User: The target is a thioesterase domain-containing protein from Methanocorpusculaceae, and the binder is a nanobody, numbered sequentially along its chain.

Target: MHSYVEKIASVGAQANPTFQTLGIEPVSWGGGKAVLKMNVTPAIHNGSGFMQGGFYVILADEAIALAIFAELDAESGAATISETTNFFRGVNEGVIYGVAHVVRKGRRIVFAEGEVRKGSPDGELLSKTIVSYTMTKA

Starting design: QVQLVESGGGLVRTGGSLRLSCAASGSISRLNVFKWYRQAPGLQREWIATIFSKGYTDYASSVEGRFTGSRENEETVYLYLNNLEPEDTAVYYCEVQDVKTGESYWGQGTQVTVSS

The two are predicted to dock like this:
Amino acid sequence: MHSYVEKIASVGAQANPTFQTLGIEPVSWGGGKAVLKMNVTPAIHNGSGFMQGGFYVILADEAIALAIFAELDAESGAATISETTNFFRGVNEGVIYGVAHVVRKGRRIVFAEGEVRKGSPDGELLSKTIVSYTMTKA
Amino acid sequence: QVQLVESGGGLVRTGGSLRLSCAASGSISRLNVFKWYRQAPGLQREWIATIFSKGYTDYASSVEGRFTGSRENEETVYLYLNNLEPEDTAVYYCEVQDVKTGESYWGQGTQVTVSS
């Protein structure tokens, strides 16, 4: 079990400074999947009163990382090779969910996807992020 | 090998309170995570709370401020349901995940009915 996952199971959002800063809460993880929850507040709005695009990416990225690390048997590092996000809809308030799953886990390369959805983990699709990661030794 | 039993459900009036319990029997690791769910008739099962191994608790927006989860020990958690409304009527389930093994165990559920 990866030590990050052990921390998440022990103390939830306290395990990750970014979770603390943005109010991200871990909902579920395991089986190559993860779900995070976050509230949209004025503090993360852009100049037009909608959530700034970078925060979609952060939420999806953190969900993807948890999905990947929850499948690791040992202390492995991971480094992003590429990360691409398409934005479909704005959001200015309420609860959003980062929903991720591992698409393919090879020996050196992992492909995963994360979505940001409104209201529930199966709610309206707001953005989709596709990543490739290289696995590194710890 | 691990059995999980919910208890404490029942019939209460609007504005009432209940305490649900969830107890694991058998061998479960000290590093575990309990979760509470509910399923109202005709709806999908809804996650409502997570109780982490060290007692930190997170809630779904639908119940935040009214429901409180707490951990008694490695094997037993509670969910305090306050200011209940008819919309809270559901079967309440708990799940425990043994983090070391990755295995999850589910209870049979306990019925909560809130009358007007």

How does it sit?

Model: Binder Leu31, Val33 and Val99 gather around the target's helical Ala9. In CDR2, Phe52 reaches from that helix to the target's strand residues Pro26 and Trp29, while Ser53 and Lys54 make backbone hydrogen bonds to the helix. All structures and outcomes here are computed, with each verdict coming from a prediction of the interface rather than an experiment.

User: What do the binder edits F52W and Y56H do?

Model: Phe52 contacts target Ala9, Gly12, Pro26 and Trp29; Tyr56, also in CDR2, lies against target Val11 and Gln14. Predicted affinity falls. No reliable pose emerges, so contacts cannot explain it, though tryptophan may be too bulky.

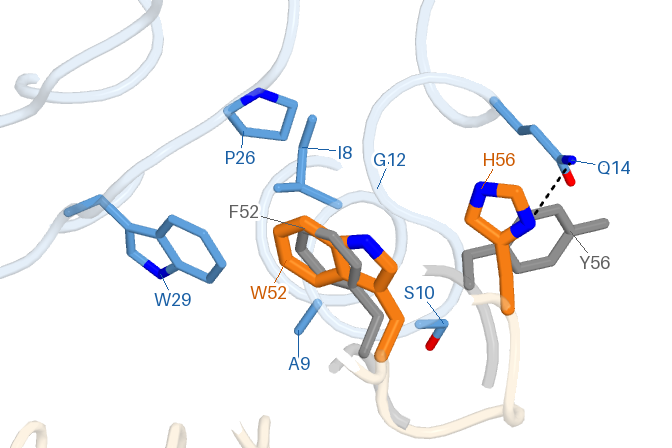
F52W and Y56H near target Ala9, Gln14 and Trp29, with old side chains gray, new ones orange and target residues blue. Each close-up shows one of several predicted models, with close polar atoms joined by dashes; the description keeps to bonds found in a majority of the models.

User: And F52N with Q97W?

Model: Phe52 bridges helix and strand, while Gln97 in CDR3 only grazes target Trp29. This candidate is a much poorer predicted binder. Its placement is uncertain, but asparagine plausibly offers too little packing surface.

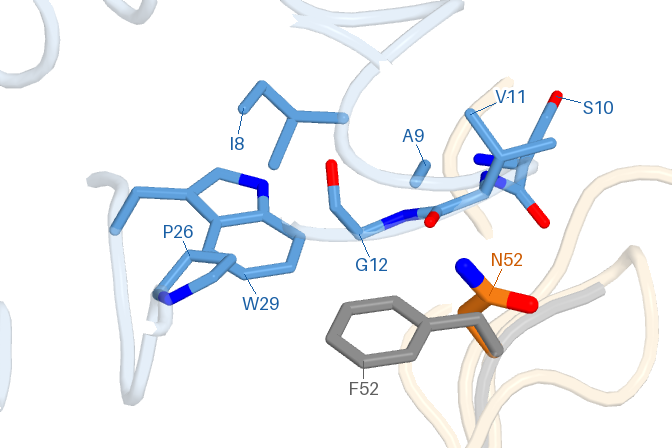
F52N overlaid on the parent's pose, near target Ala9, Pro26 and Trp29.

User: V33W with F52H?

Model: Val33 in CDR1 shares target Ala9 and Trp29 with Phe52. The pair is expected to hurt badly. Without a dependable pose, crowding by tryptophan is only a guess.

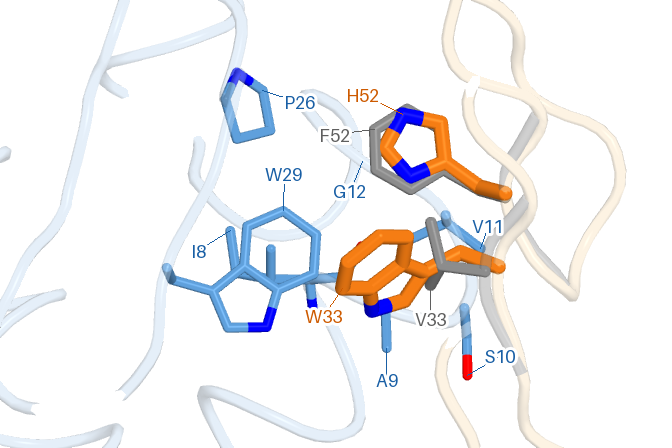
V33W and F52H overlaid on the parent's pose, near target Ala9 and Trp29.

User: What about V33F and Y56N?

Model: Val33 touches target Ala9 and Trp29; Tyr56 covers target Val11 and Gln14. Predicted affinity falls steeply, and the pose is unresolved. Either extra bulk at 33 or the missing ring at 56 could be responsible.

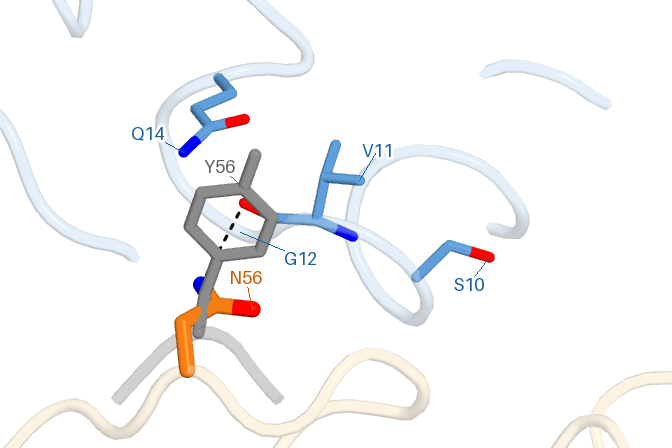
Y56N beside target Val11 and Gln14.

User: L31K with Q97R adds two positive charges. What happens?

Model: Leu31 in CDR1 rests on target Met1, Glu6, Ala9 and Ser10; Gln97 skims target Trp29. The edits are predicted to be very harmful. No trustworthy structure results, but burying charge near nonpolar residues could be costly.

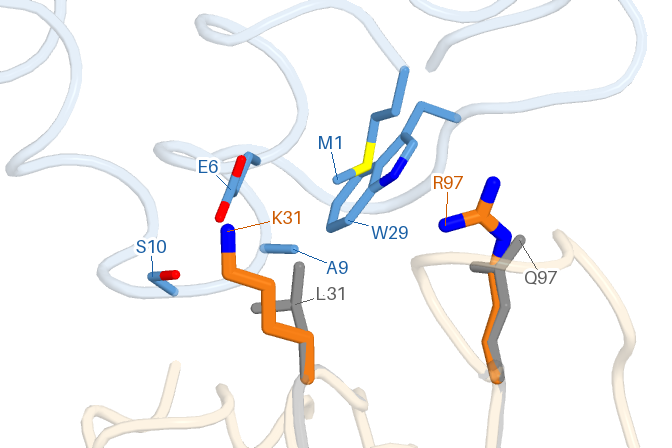
L31K and Q97R overlaid on the parent's pose, near target Glu6, Ala9 and Trp29.

User: L31N and F52T?

Model: Leu31 and Phe52 both lean on target Ala9. Replacing them is expected to reduce affinity sharply. The arrangement is uncertain; two smaller polar residues may leave the helix poorly covered.

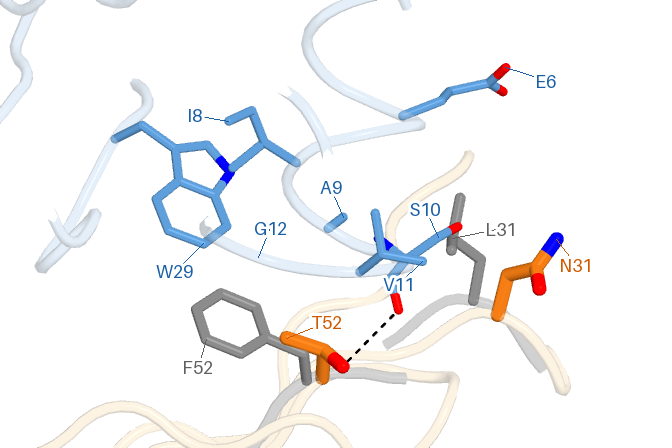
L31N and F52T near target Glu6, Ala9 and Trp29.

User: T50V with F52H?

Model: Thr50 in CDR2 brushes target Val27, near Phe52's contact with target Pro26. This is a far poorer predicted binder, with no settled pose. Both candidates carrying His52 fare badly, which suggests, without proving, that its smaller polar ring fits poorly.

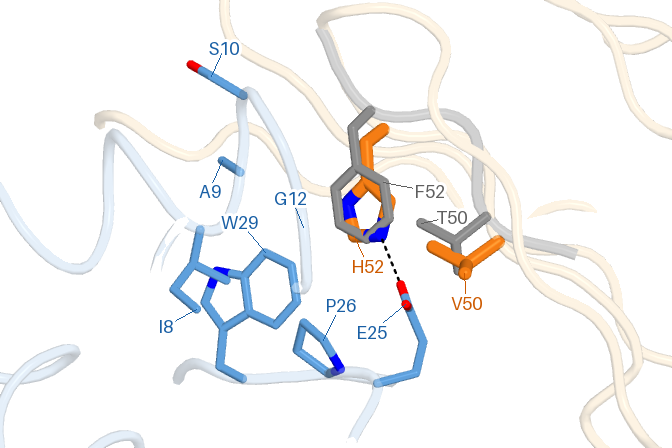
T50V and F52H near target Ala9, Pro26 and Trp29.

User: And T50Y with F52Q?

Model: Thr50 hardly reaches target Val27, whereas Phe52 spans helix and strand. Predicted affinity falls a long way. The binder cannot be placed reliably; perhaps a ring at 50 cannot replace one at 52.

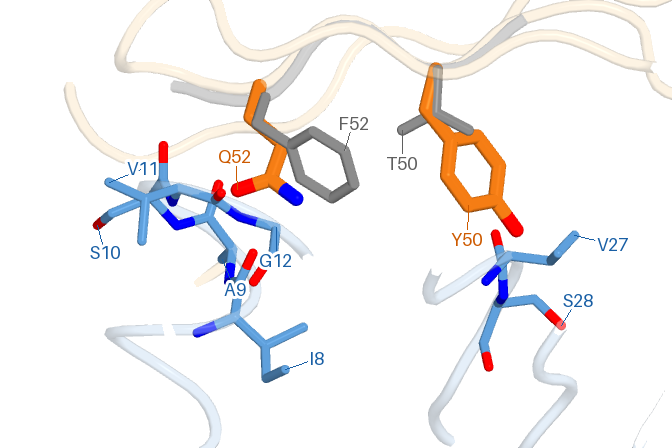
T50Y and F52Q overlaid on the parent's pose, near target Ala9 and Val27.

User: What about F52Y and Q97H?

Model: Phe52 touches target Ala9, Gly12, Pro26 and Trp29, and Gln97 grazes that tryptophan. The pair is expected to enhance affinity greatly, and becomes the parent.

The pose shifts. Tyr52 sits on target Ala9, Ser10 and Gly12, while His97 meets target Ser28 and Trp29, hydrogen bonding to the latter's backbone. Binder Ser53 gains hydrogen bonds to target Ala9 and Ser10, and Tyr56 to target Gln14, although Leu31, Val33 and Trp47 each lose some packing. Retaining a six-membered ring while adding polar anchors probably helps, but neither edit can be credited alone.

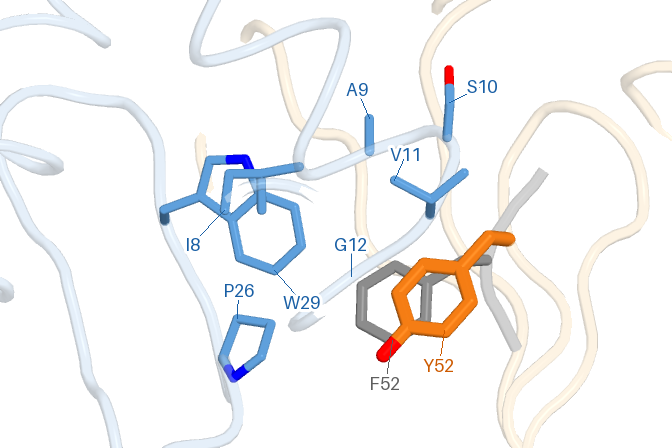
F52Y among target Ala9, Ser10 and Gly12.

User: From that parent, Y56H and G102M?

Model: Tyr56 covers target Val11 and hydrogen bonds to Gln14; Gly102 in CDR3 lightly touches target Trp29, Gly30 and Gly31. The candidate is predicted to be very harmful. Its pose is unclear, but histidine may lack tyrosine's reach.

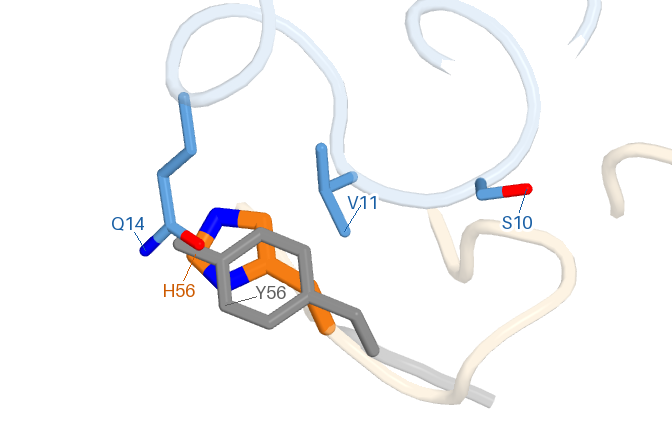
Y56H beside target Val11 and Gln14.

User: Y52T with V99W?

Model: Tyr52 lies along the target helix, and Val99 in CDR3 contacts target Ala9 and Trp29. Predicted affinity falls heavily, leaving no credible pose. Threonine may leave a gap, or tryptophan may overfill its space.

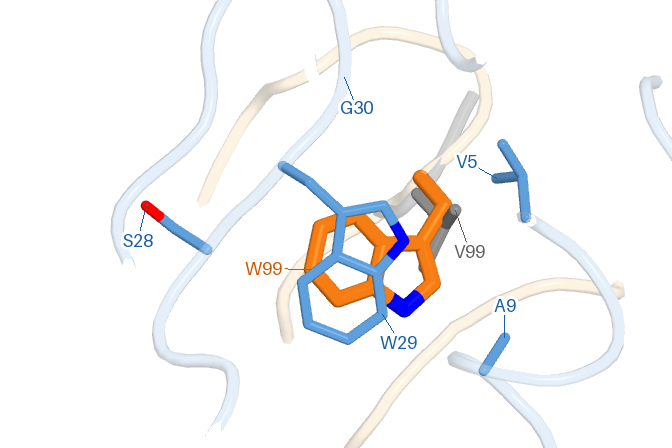
V99W overlaid on the parent's pose, near target Ala9 and Trp29.

User: Y52L and Y56D?

Model: Together these tyrosines cover target Ala9 through Gly12, plus Gln14. Losing both is expected to hurt severely. No firm pose supports an explanation, though both flat packing surfaces are gone.

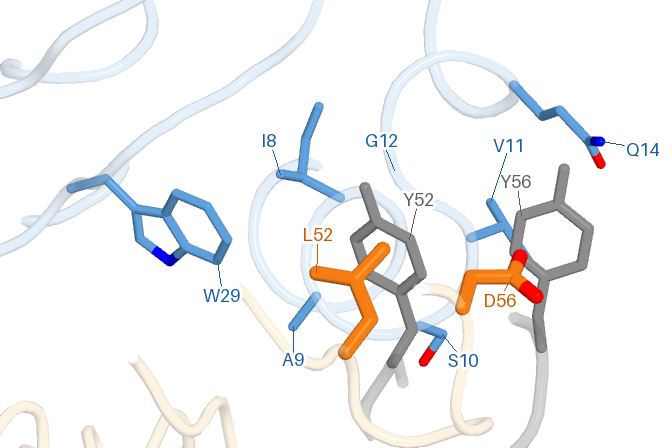
Y52L and Y56D near target Ala9, Val11 and Gln14.

User: How about Y56I with H97T?

Model: Tyr56 hydrogen bonds to target Gln14, and His97 to the backbone of target Trp29. This is a much poorer predicted binder. The geometry is uncertain, but isoleucine's side chain cannot hydrogen bond and threonine's may be too short.

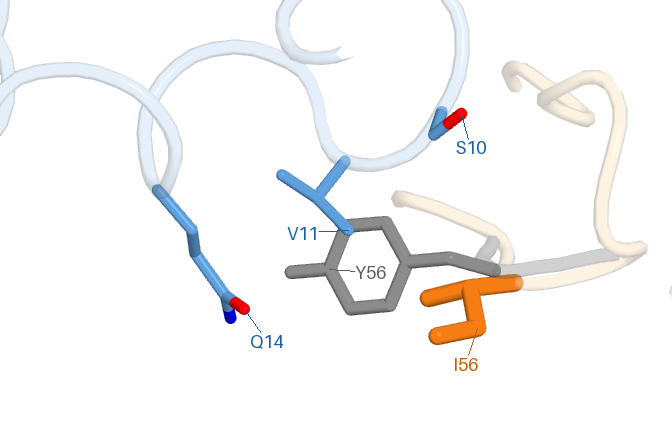
Y56I overlaid on the parent's pose, beside target Val11 and Gln14.

User: R30S and H97Y?

Model: Arg30 in CDR1 just reaches target Glu6, while His97 sits on target Ser28 and Trp29. The edits are expected to reduce affinity greatly. With no reliable pose, either lost charge attraction or an oversized ring remains possible.

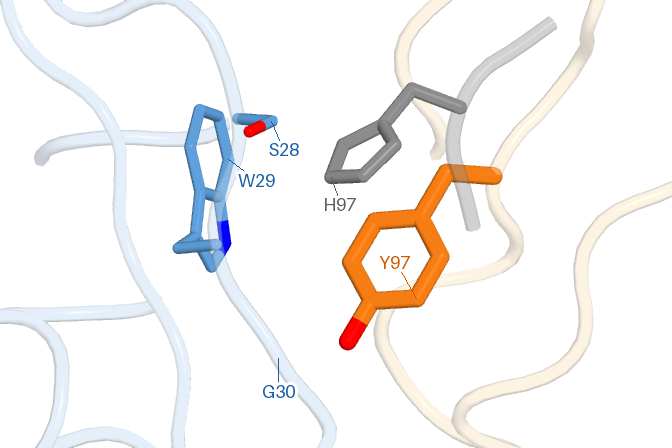
H97Y near target Ser28, Trp29 and Gly30.

User: K35R with G102Y?

Model: Lys35 in CDR1 hydrogen bonds to the backbone of target Val27; Gly102 skims target Trp29 through Gly31. Predicted affinity rises, making this the parent.

Arg35 bonds to the backbones of target Pro26 and Val27 and packs against the valine. Tyr102 hydrogen bonds to target Ser28 and also covers Trp29, Gly30 and Lys33. Arginine's extra donors and a ring filling open space both plausibly contribute.

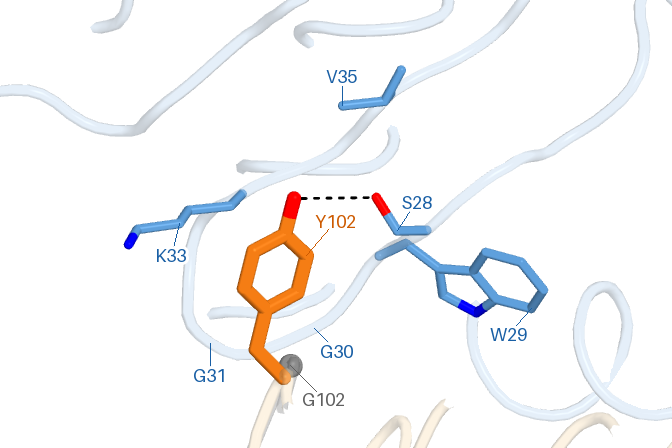
G102Y among target Ser28, Trp29, Gly30 and Lys33.

User: What do L31T and D58R do?

Model: Leu31 touches target Met1, Glu6 and Ala9, and Asp58 in CDR2 sits near the similarly charged target Glu25. The pair is predicted to be helpful and is carried forward.

Thr31 keeps only the Met1 contact, while Arg58 forms a salt bridge with Glu25. Turning repulsion into attraction is the likeliest reason, although the edits are not tested separately.

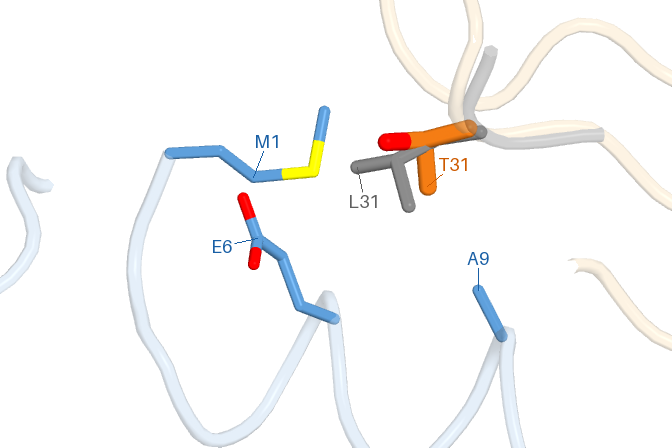
L31T near target Met1, Glu6 and Ala9.

User: And R35K with H97Q, restoring two starting residues?

Model: Arg35 holds target Pro26 and Val27; His97 holds target Ser28 and Trp29. Predicted affinity falls sharply, so the parent stays.

Lys35 keeps only its Val27 backbone bond. Gln97 keeps the Trp29 backbone bond but loses packing on Ser28, and binder Tyr102 loses its hydrogen bond to that serine. Despite some new helix contacts, a looser grip on the strand probably explains the drop.

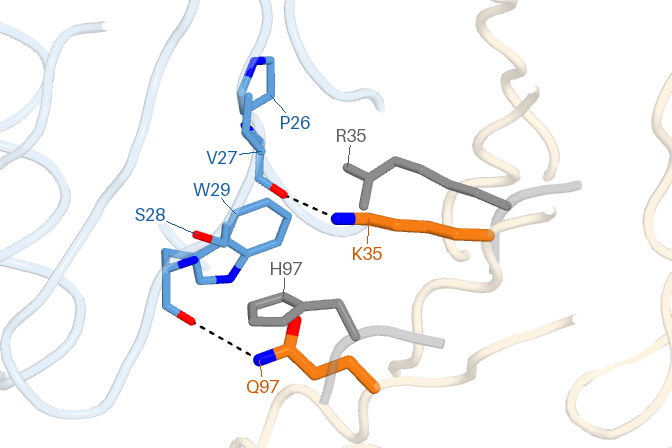
R35K and H97Q along target Pro26, Val27, Ser28 and Trp29.

User: Which design comes out best?

Model: The one carrying L31T, K35R, F52Y, D58R, Q97H and G102Y, a far better predicted binder than the start, with a confidently modelled interface.

Final design: QVQLVESGGGLVRTGGSLRLSCAASGSISRTNVFRWYRQAPGLQREWIATIYSKGYTRYASSVEGRFTGSRENEETVYLYLNNLEPEDTAVYYCEVHDVKTYESYWGQGTQVTVSS

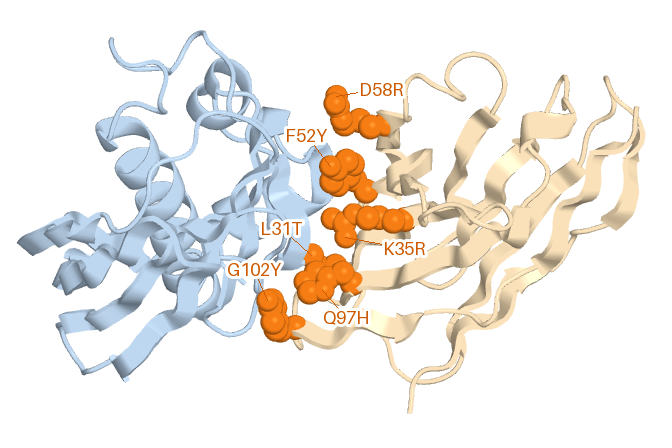
The final complex, with the target pale blue, the binder pale orange and side chains differing from the start as orange spheres.

User: What does this target want from a binder?

Model: The predictions favor gripping helix and strand together. On the target helix, that means binder Tyr52 over Ala9 through Gly12, Ser53 bonding to Ala9's backbone, and Tyr56 pairing a ring with a hydrogen bond to Gln14. Along the target strand, they favor Arg35 and His97 bonding to exposed backbone, Tyr102 over Ser28 and Trp29, and compact valines at 33 and 99 against Trp29. Binder Arg30 and Arg58 complement target Glu6 and Glu25.

They disfavor aromatic bulk at 33 or 99, anything tried at 52 besides tyrosine or phenylalanine, replacing Tyr56 or His97, and negative charge at 58. Because every candidate pairs two edits, these single-position preferences remain inferences.